Q: What surface of the target does this binder cover?

A: Mostly strands and their neighboring loops on the BEACH-type PH domain of mouse WD repeat and FYVE domain-containing protein 3. All structures and binding effects here are computed rather than measured, and may be mistaken.

Q: The target is: EEGEKIQHMYRCARVQGLDTSEGLLLFGKEHFYVIDGFTMTATREIRDIETLPPNMHEPIIPRGARQGPSQLKRTCSIFAYEDIKEVHKRRYLLQPIAVEVFSGDGRNYLLAFQKGIRNKVYQRFL

The 75-residue starting minibinder is: SLSEEDEREDNRLLLKLLIMIASGEPVSDKLIERFLDAMSQIFRGEGGPTFDFPDGTTATADELLAARPDDFANQ

Computed backbone of the complex, before any changes:
């Protein structure tokens, strides 16, 4: 919210049905944000995925399997931590890379992360 | 960083843009550029957010800027 400082960020892939949308998970003090369409490059730059050369972007979800209309629109979802009911570790494509978040307003999200990152993210939610 | 007021303004802009996008406002190329600029300033500012990398390392913007200032200037 206004004045809230972002404390941690992670690349993530939002899984919605058959589609995935790569973006960033931003942790503030009272809220966290999932914004699609942007990434952190290996050179430590925040970039728009649409304009990024392919050799500078290594997708979280392996190529060739998730080629739906995943870049339809940039979206951002905002969650207050106090509204979160449950957070669970999940497997996605048989790999332990995902977290599922359930909100009291009826929204739930399945987020996938780079290998080795999911457990750190899970701890941030606790 | 120039001043605390500049940092507060960048943070307010970032949050405003996140809220606009979350509310479904149309996202123009100009808004995208403003968002990227705000994110980069906050990430690279003193006390900016941390980022954990898959190799097990964690970096802050302060550590990155102090160690490799030319990497950002020669992109």
């Amino acid at each position: 919210e206004e004045g809230e400082k972002i404390q941690h960020m992670y690349r993530c892939a939002r899984v919605q049905g058959l589609d995935t949308s790569e973006g960033l998970l931003l942790f503030g003090k009272e809220h966290f944000y999932v914004i699609d369409g942007f990434t952190m490059t290996a050179t430590r730059e925040i970039r728009d995925i649409e304009t990024l050369p392919p050799n500078m972007h290594e997708p979280i979800i392996p190529r060739g399997a998730r080629q739906g209309p995943s870049q339809l629109k940039r979206t951002c979802s905002i969650f207050a931590y106090e509204d979160i009911k449950e957070v669970h570790k999940r497997r996605y494509l048989l790999q332990p890379i995902a977290v599922e978040v359930f909100s009291g307003d009826g929204r739930n999200y399945l987020l996938a992360f780079q290998k080795g990152i999911r457990n750190k993210v899970y701890q941030r939610f606790l | 960083s120039l001043s605390e007021e500049d940092e507060r303004e960048d943070n307010r802009l970032l949050l405003k843009l996140l809220i606009m996008i979350a509310s479904g406002e149309p996202v123009s190329d100009k808004l995208i550029e403003r968002f990227l600029d705000a994110m980069s300033q906050i990430f690279r500012g003193e006390g900016g957010p941390t980022f954990d990398f898959p190799d097990g390392t964690t970096a802050t913007a302060d550590e990155l800027l102090a160690a490799r200032p030319d990497d950002f200037a020669n992109q």

How do they meet?

A: The binder's first two helices lie across target L26, Y33, I35, F38 and I46, and the following loop runs along target Q7 to R11. Each design is compared with the template, the best sequence so far.

Q: Does I32N+L36E loosen the binder's hold?

A: Yes, the predicted hold weakens, so the start remains the template. In helix 2, both original side chains rest on target F38, with I32 also reaching target R74 and L36 reaching target I46 and R47. Polar replacements probably suit this greasy patch poorly, but the design cannot be placed reliably, and neither mutation can be blamed alone.

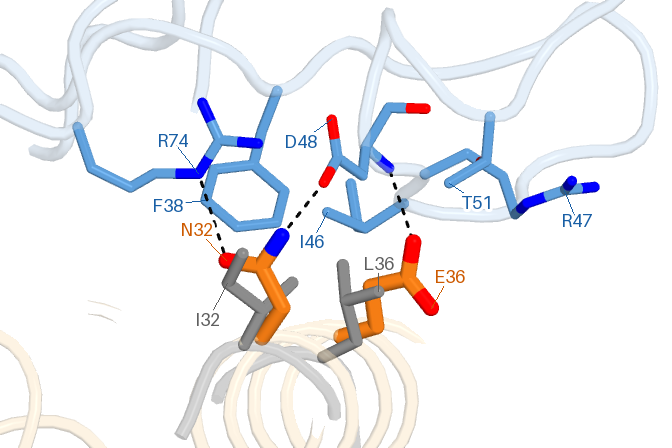
I32N+L36E near target F38, I46, R47 and R74, with old side chains gray, new ones orange and target residues blue. These views use one predicted model apiece and draw its polar contacts as dashes; the discussion ignores those that don't recur across predictions.

Q: Give me a call on S40N: keep, cut or indifferent?

A: Keep; predicted binding improves greatly, making this the template. The serine in helix 2 only grazes target I46, whereas asparagine sits against it and hydrogen-bonds to its backbone. The longer amide apparently reaches a partner that serine cannot. Binder F53 also gains contact with target M40.

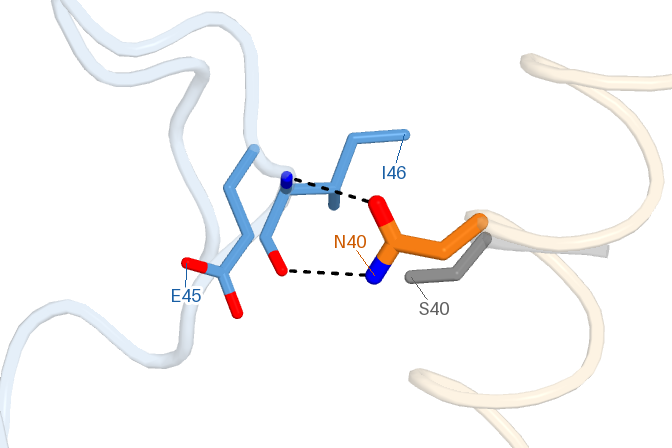
S40N beside target E45 and I46.

Q: What does P49E+T50I do to affinity?

A: It leaves predicted affinity about level, and the template stands. In the loop, P49 lies along target I6 to M9, while T50 pairs with the backbone of target Q7 and M9. After mutation the binder shifts: E49 pairs with the backbone of target A42, and I50 meets target M40. These contacts may offset the losses.

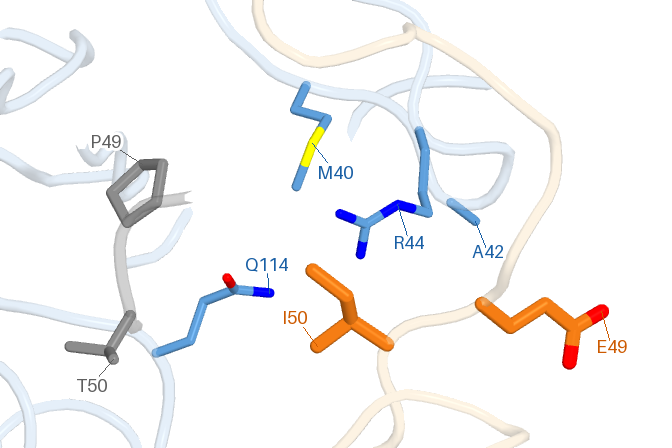
P49E+T50I near target M40, A42 and R44, with the old binder overlaid on the new pose.

Q: Rank T50I alone against the template: which binds more strongly?

A: Neither; they look equivalent in the predictions, so T50 stays. Isoleucine trades a hydrogen bond to target H8 for packing against it and preserves the backbone pairing. The threonine hydroxyl therefore seems dispensable.

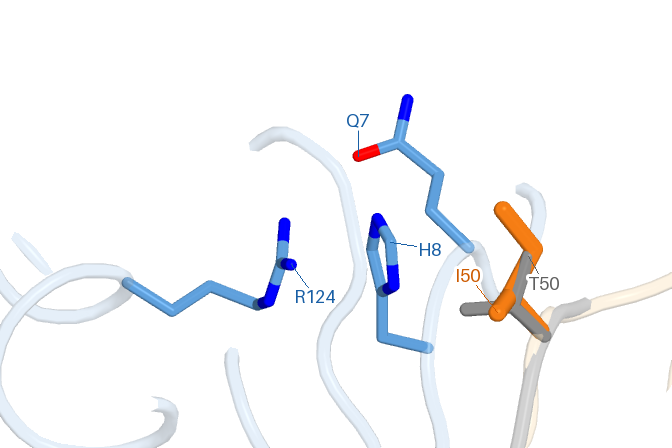
T50I with target Q7, H8 and R124.

Q: Does N11R+F51I reduce the hold?

A: Yes, the modelled hold is reduced, and both mutations are dropped. In helix 1, R11 still bonds to the backbone of target E4 and adds packing nearby. In the loop, F51 spans target M9, Y10, R11 and M40, but isoleucine retains only the last. Losing the broad ring is a plausible cause, though the pair does not isolate it.

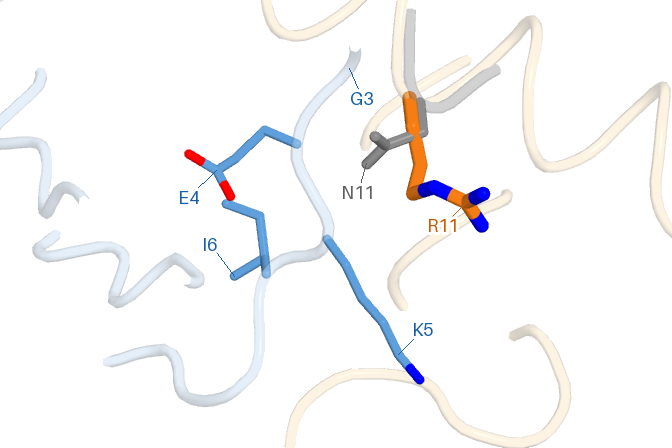
N11R beside target G3, E4, K5 and I6.

Q: Is P49H one to keep or cut?

A: Indifferent; computed binding is flat, and the template is unchanged. The binder repositions, with histidine against target M40 and R44 instead of target I6 to M9. New contacts from helix 1 to target I6 may compensate.

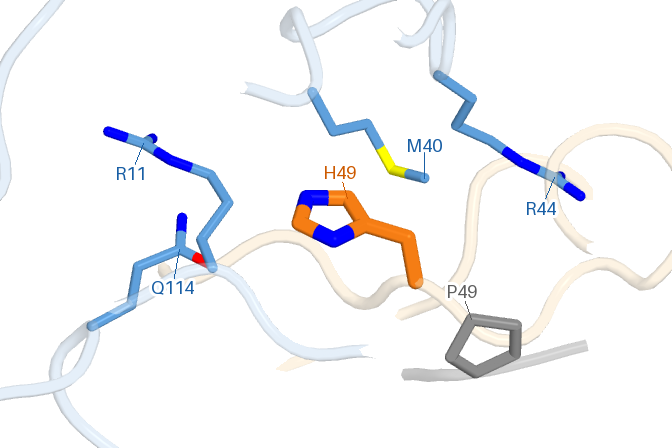
P49H near target M40 and R44, with the old binder superimposed on the new pose.

Q: How does I21V+T57E affect affinity?

A: It raises predicted affinity, and both mutations enter the template. In helix 1, valine keeps isoleucine's contacts with target I35, T75 and C76 and adds target R74. In helix 3, T57 skims target R44, while E57 has no stable partner. These small differences do not show which mutation helps.

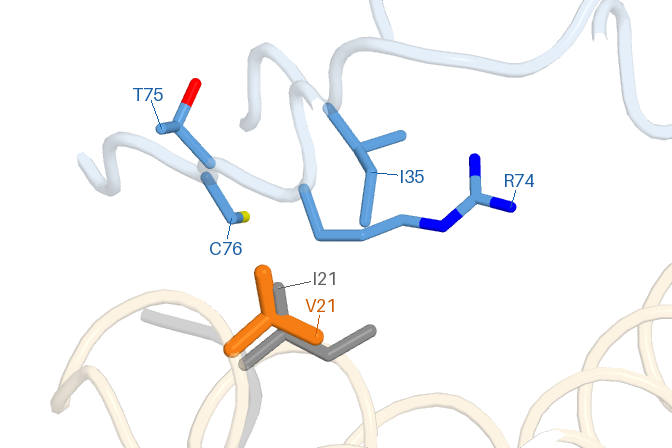
I21V among target I35, R74, T75 and C76.

Q: Which binds more strongly, A66L+N74H or the template?

A: Neither is predicted to lead, so the template stays. Position 66 in helix 3 has no lasting target contact with either side chain, and position 74, in the binder's tail, loses only a faint touch on target R90.

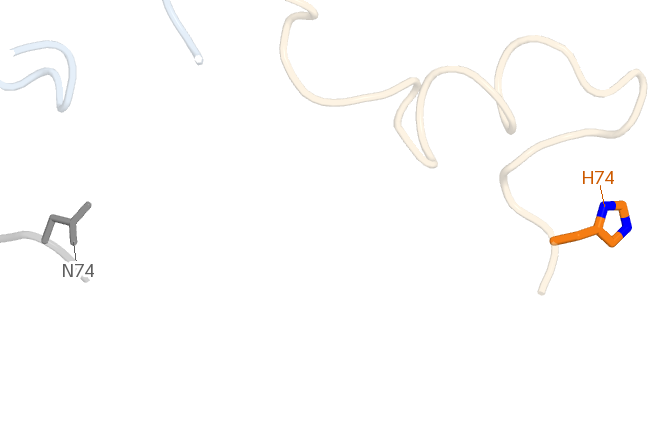
N74H with the old binder overlaid on the new pose and no target residue close enough to draw.

Q: Does I19R+V21M weaken the hold?

A: No, the predicted hold becomes slightly firmer, and this becomes the template. Position 19 in helix 1 just brushes target I78 either way. M21 keeps target T75 and exchanges valine's other contacts for target F38, a reasonable partner for a long, flexible nonpolar chain. Binder D29 also gains a salt bridge to target R74. Neither mutation earns the credit alone.

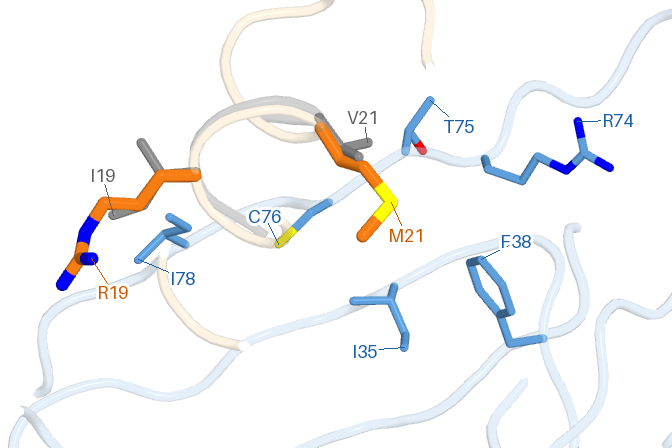
I19R+V21M near target F38, R74, T75 and I78.

Q: What is the call on E33H?

A: Indifferent; expected binding hardly moves, so E33 remains. Neither residue steadily engages the target from this spot in helix 2.

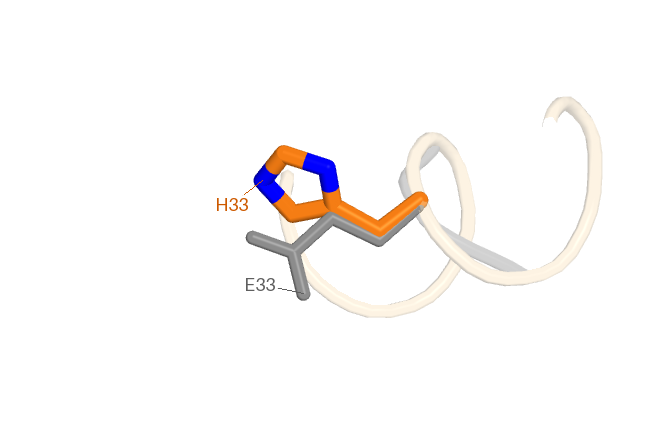
E33H, with no target residue near enough to show.

Q: What happens to affinity with P49E+E57S?

A: Predicted affinity falls, and the pair is discarded. The pose changes, and E49 leaves proline's site for a backbone hydrogen bond with target R44. S57, unlike the unpartnered glutamate, bonds to the backbone of target K115 and touches target I117. Meanwhile binder F43 loses target M40, R44 and I46, which may outweigh those gains.

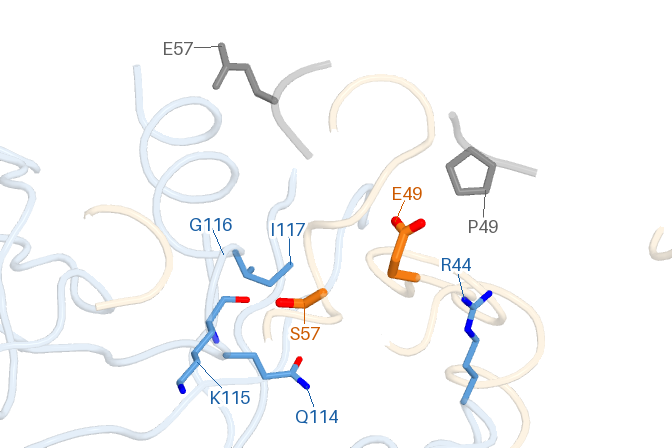
P49E+E57S near target R44, K115 and I117, with the old binder laid over the new pose.

Q: How does P49I+F51Y rank against the template?

A: The template is predicted to bind far more strongly, and stays. I49 scarcely reaches target Q7 and H8. Y51 leaves phenylalanine's site around target M9 and hydrogen-bonds to target K120 and R124 as the binder shifts. Those polar bonds seem a poor exchange for the loop's packing, though either mutation could be responsible.

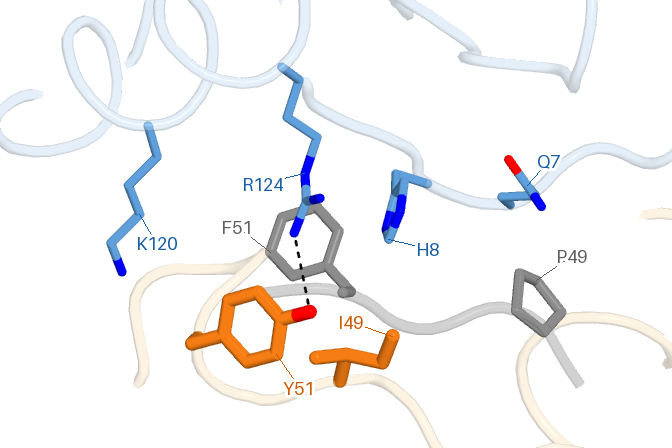
P49I+F51Y with target Q7, H8, K120 and R124, the old binder overlaid on the new pose.

Q: Does E57T lessen the hold?

A: Yes, the computed hold weakens, so E57 is retained. Threonine regains a marginal contact with target R44, while binder F43 loses that partner and binder D29 loses its salt bridge. This single reversal shows that glutamate contributes despite lacking a steady contact. Attraction to the positive target R44 is possible, but the contacts do not settle it.

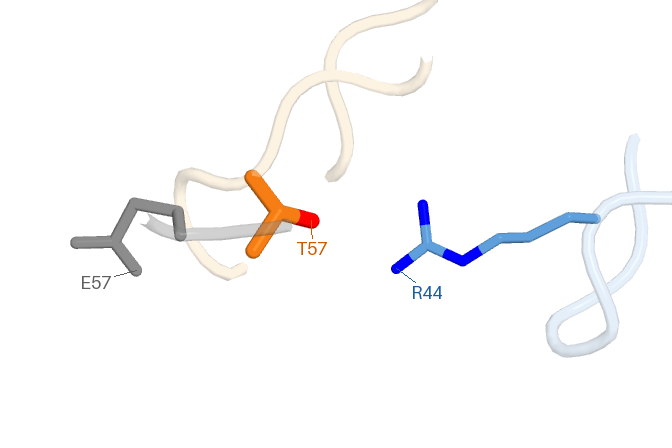
E57T near target R44, with the old binder superimposed on the new pose.

Q: Keep, cut or indifferent on E63N?

A: Indifferent; modelled binding is about the same, and E63 stays. In helix 3, glutamate has no regular partner and asparagine only grazes target R44. A salt bridge appears between binder E57 and that arginine, without evident benefit.

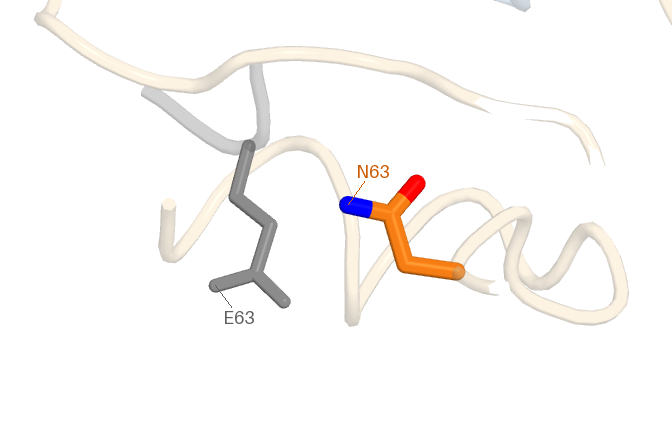
E63N, with no target residue within drawing distance.

Q: What does A22M do to affinity?

A: It sharply reduces predicted affinity, so A22 stays. Both side chains sit against target C76 and I78, but with methionine, binder L18 loses target L26, N11 loses its bond to target E4, and D29 loses its salt bridge. The extra bulk probably disturbs how helix 1 is seated.

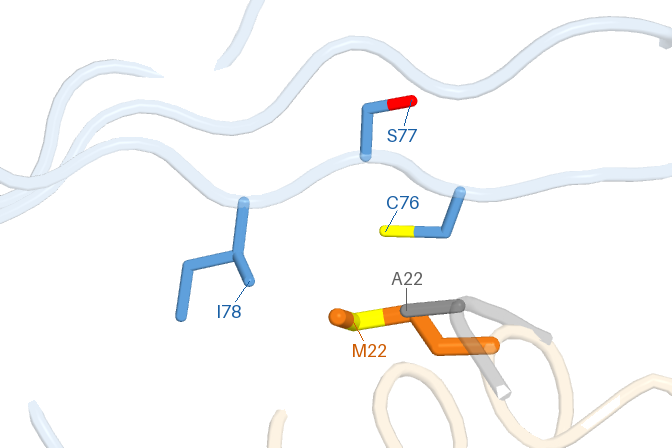
A22M against target C76, S77 and I78.

Q: Which design comes out best overall?

A: The one carrying I19R+I21M+S40N+T57E, predicted to bind far better than the start: SLSEEDEREDNRLLLKLLRMMASGEPVSDKLIERFLDAMNQIFRGEGGPTFDFPDGETATADELLAARPDDFANQ

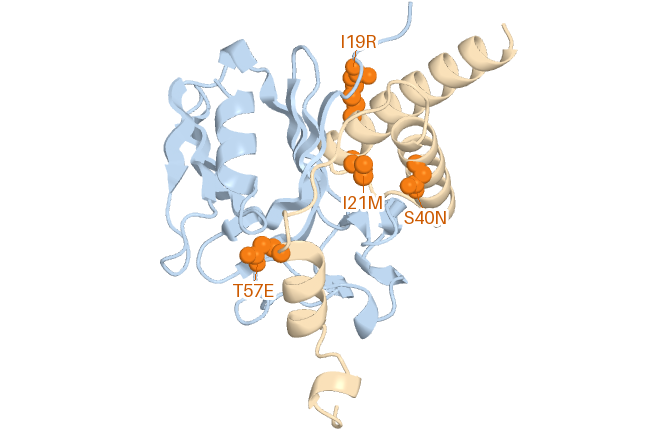
The final complex, with the target pale blue, the binder pale orange and the side chains of I19R+I21M+S40N+T57E as orange spheres.

Q: What does this target want from a binder?

A: The predictions favor a nonpolar helical face, with binder L18, M21, I32, F35, L36, M39 and F43 covering the patch around target L26, F38 and I46. They favor asparagine at binder position 40 to reach the backbone of target I46, the clearest single gain, along with a small side chain at 22 and glutamate over threonine at 57. In the loop, the preferred arrangement pairs the backbone of position 50, threonine or isoleucine, with the target strand and lays F51 across target M9 to R11.

They argue against bulk at binder position 22 and, on the evidence of paired mutations only, against polar residues at 32 and 36 or replacing F51. Every design that replaces P49 shifts the pose without a predicted gain, while the mutations at 33, 63, 66 and 74 make little difference.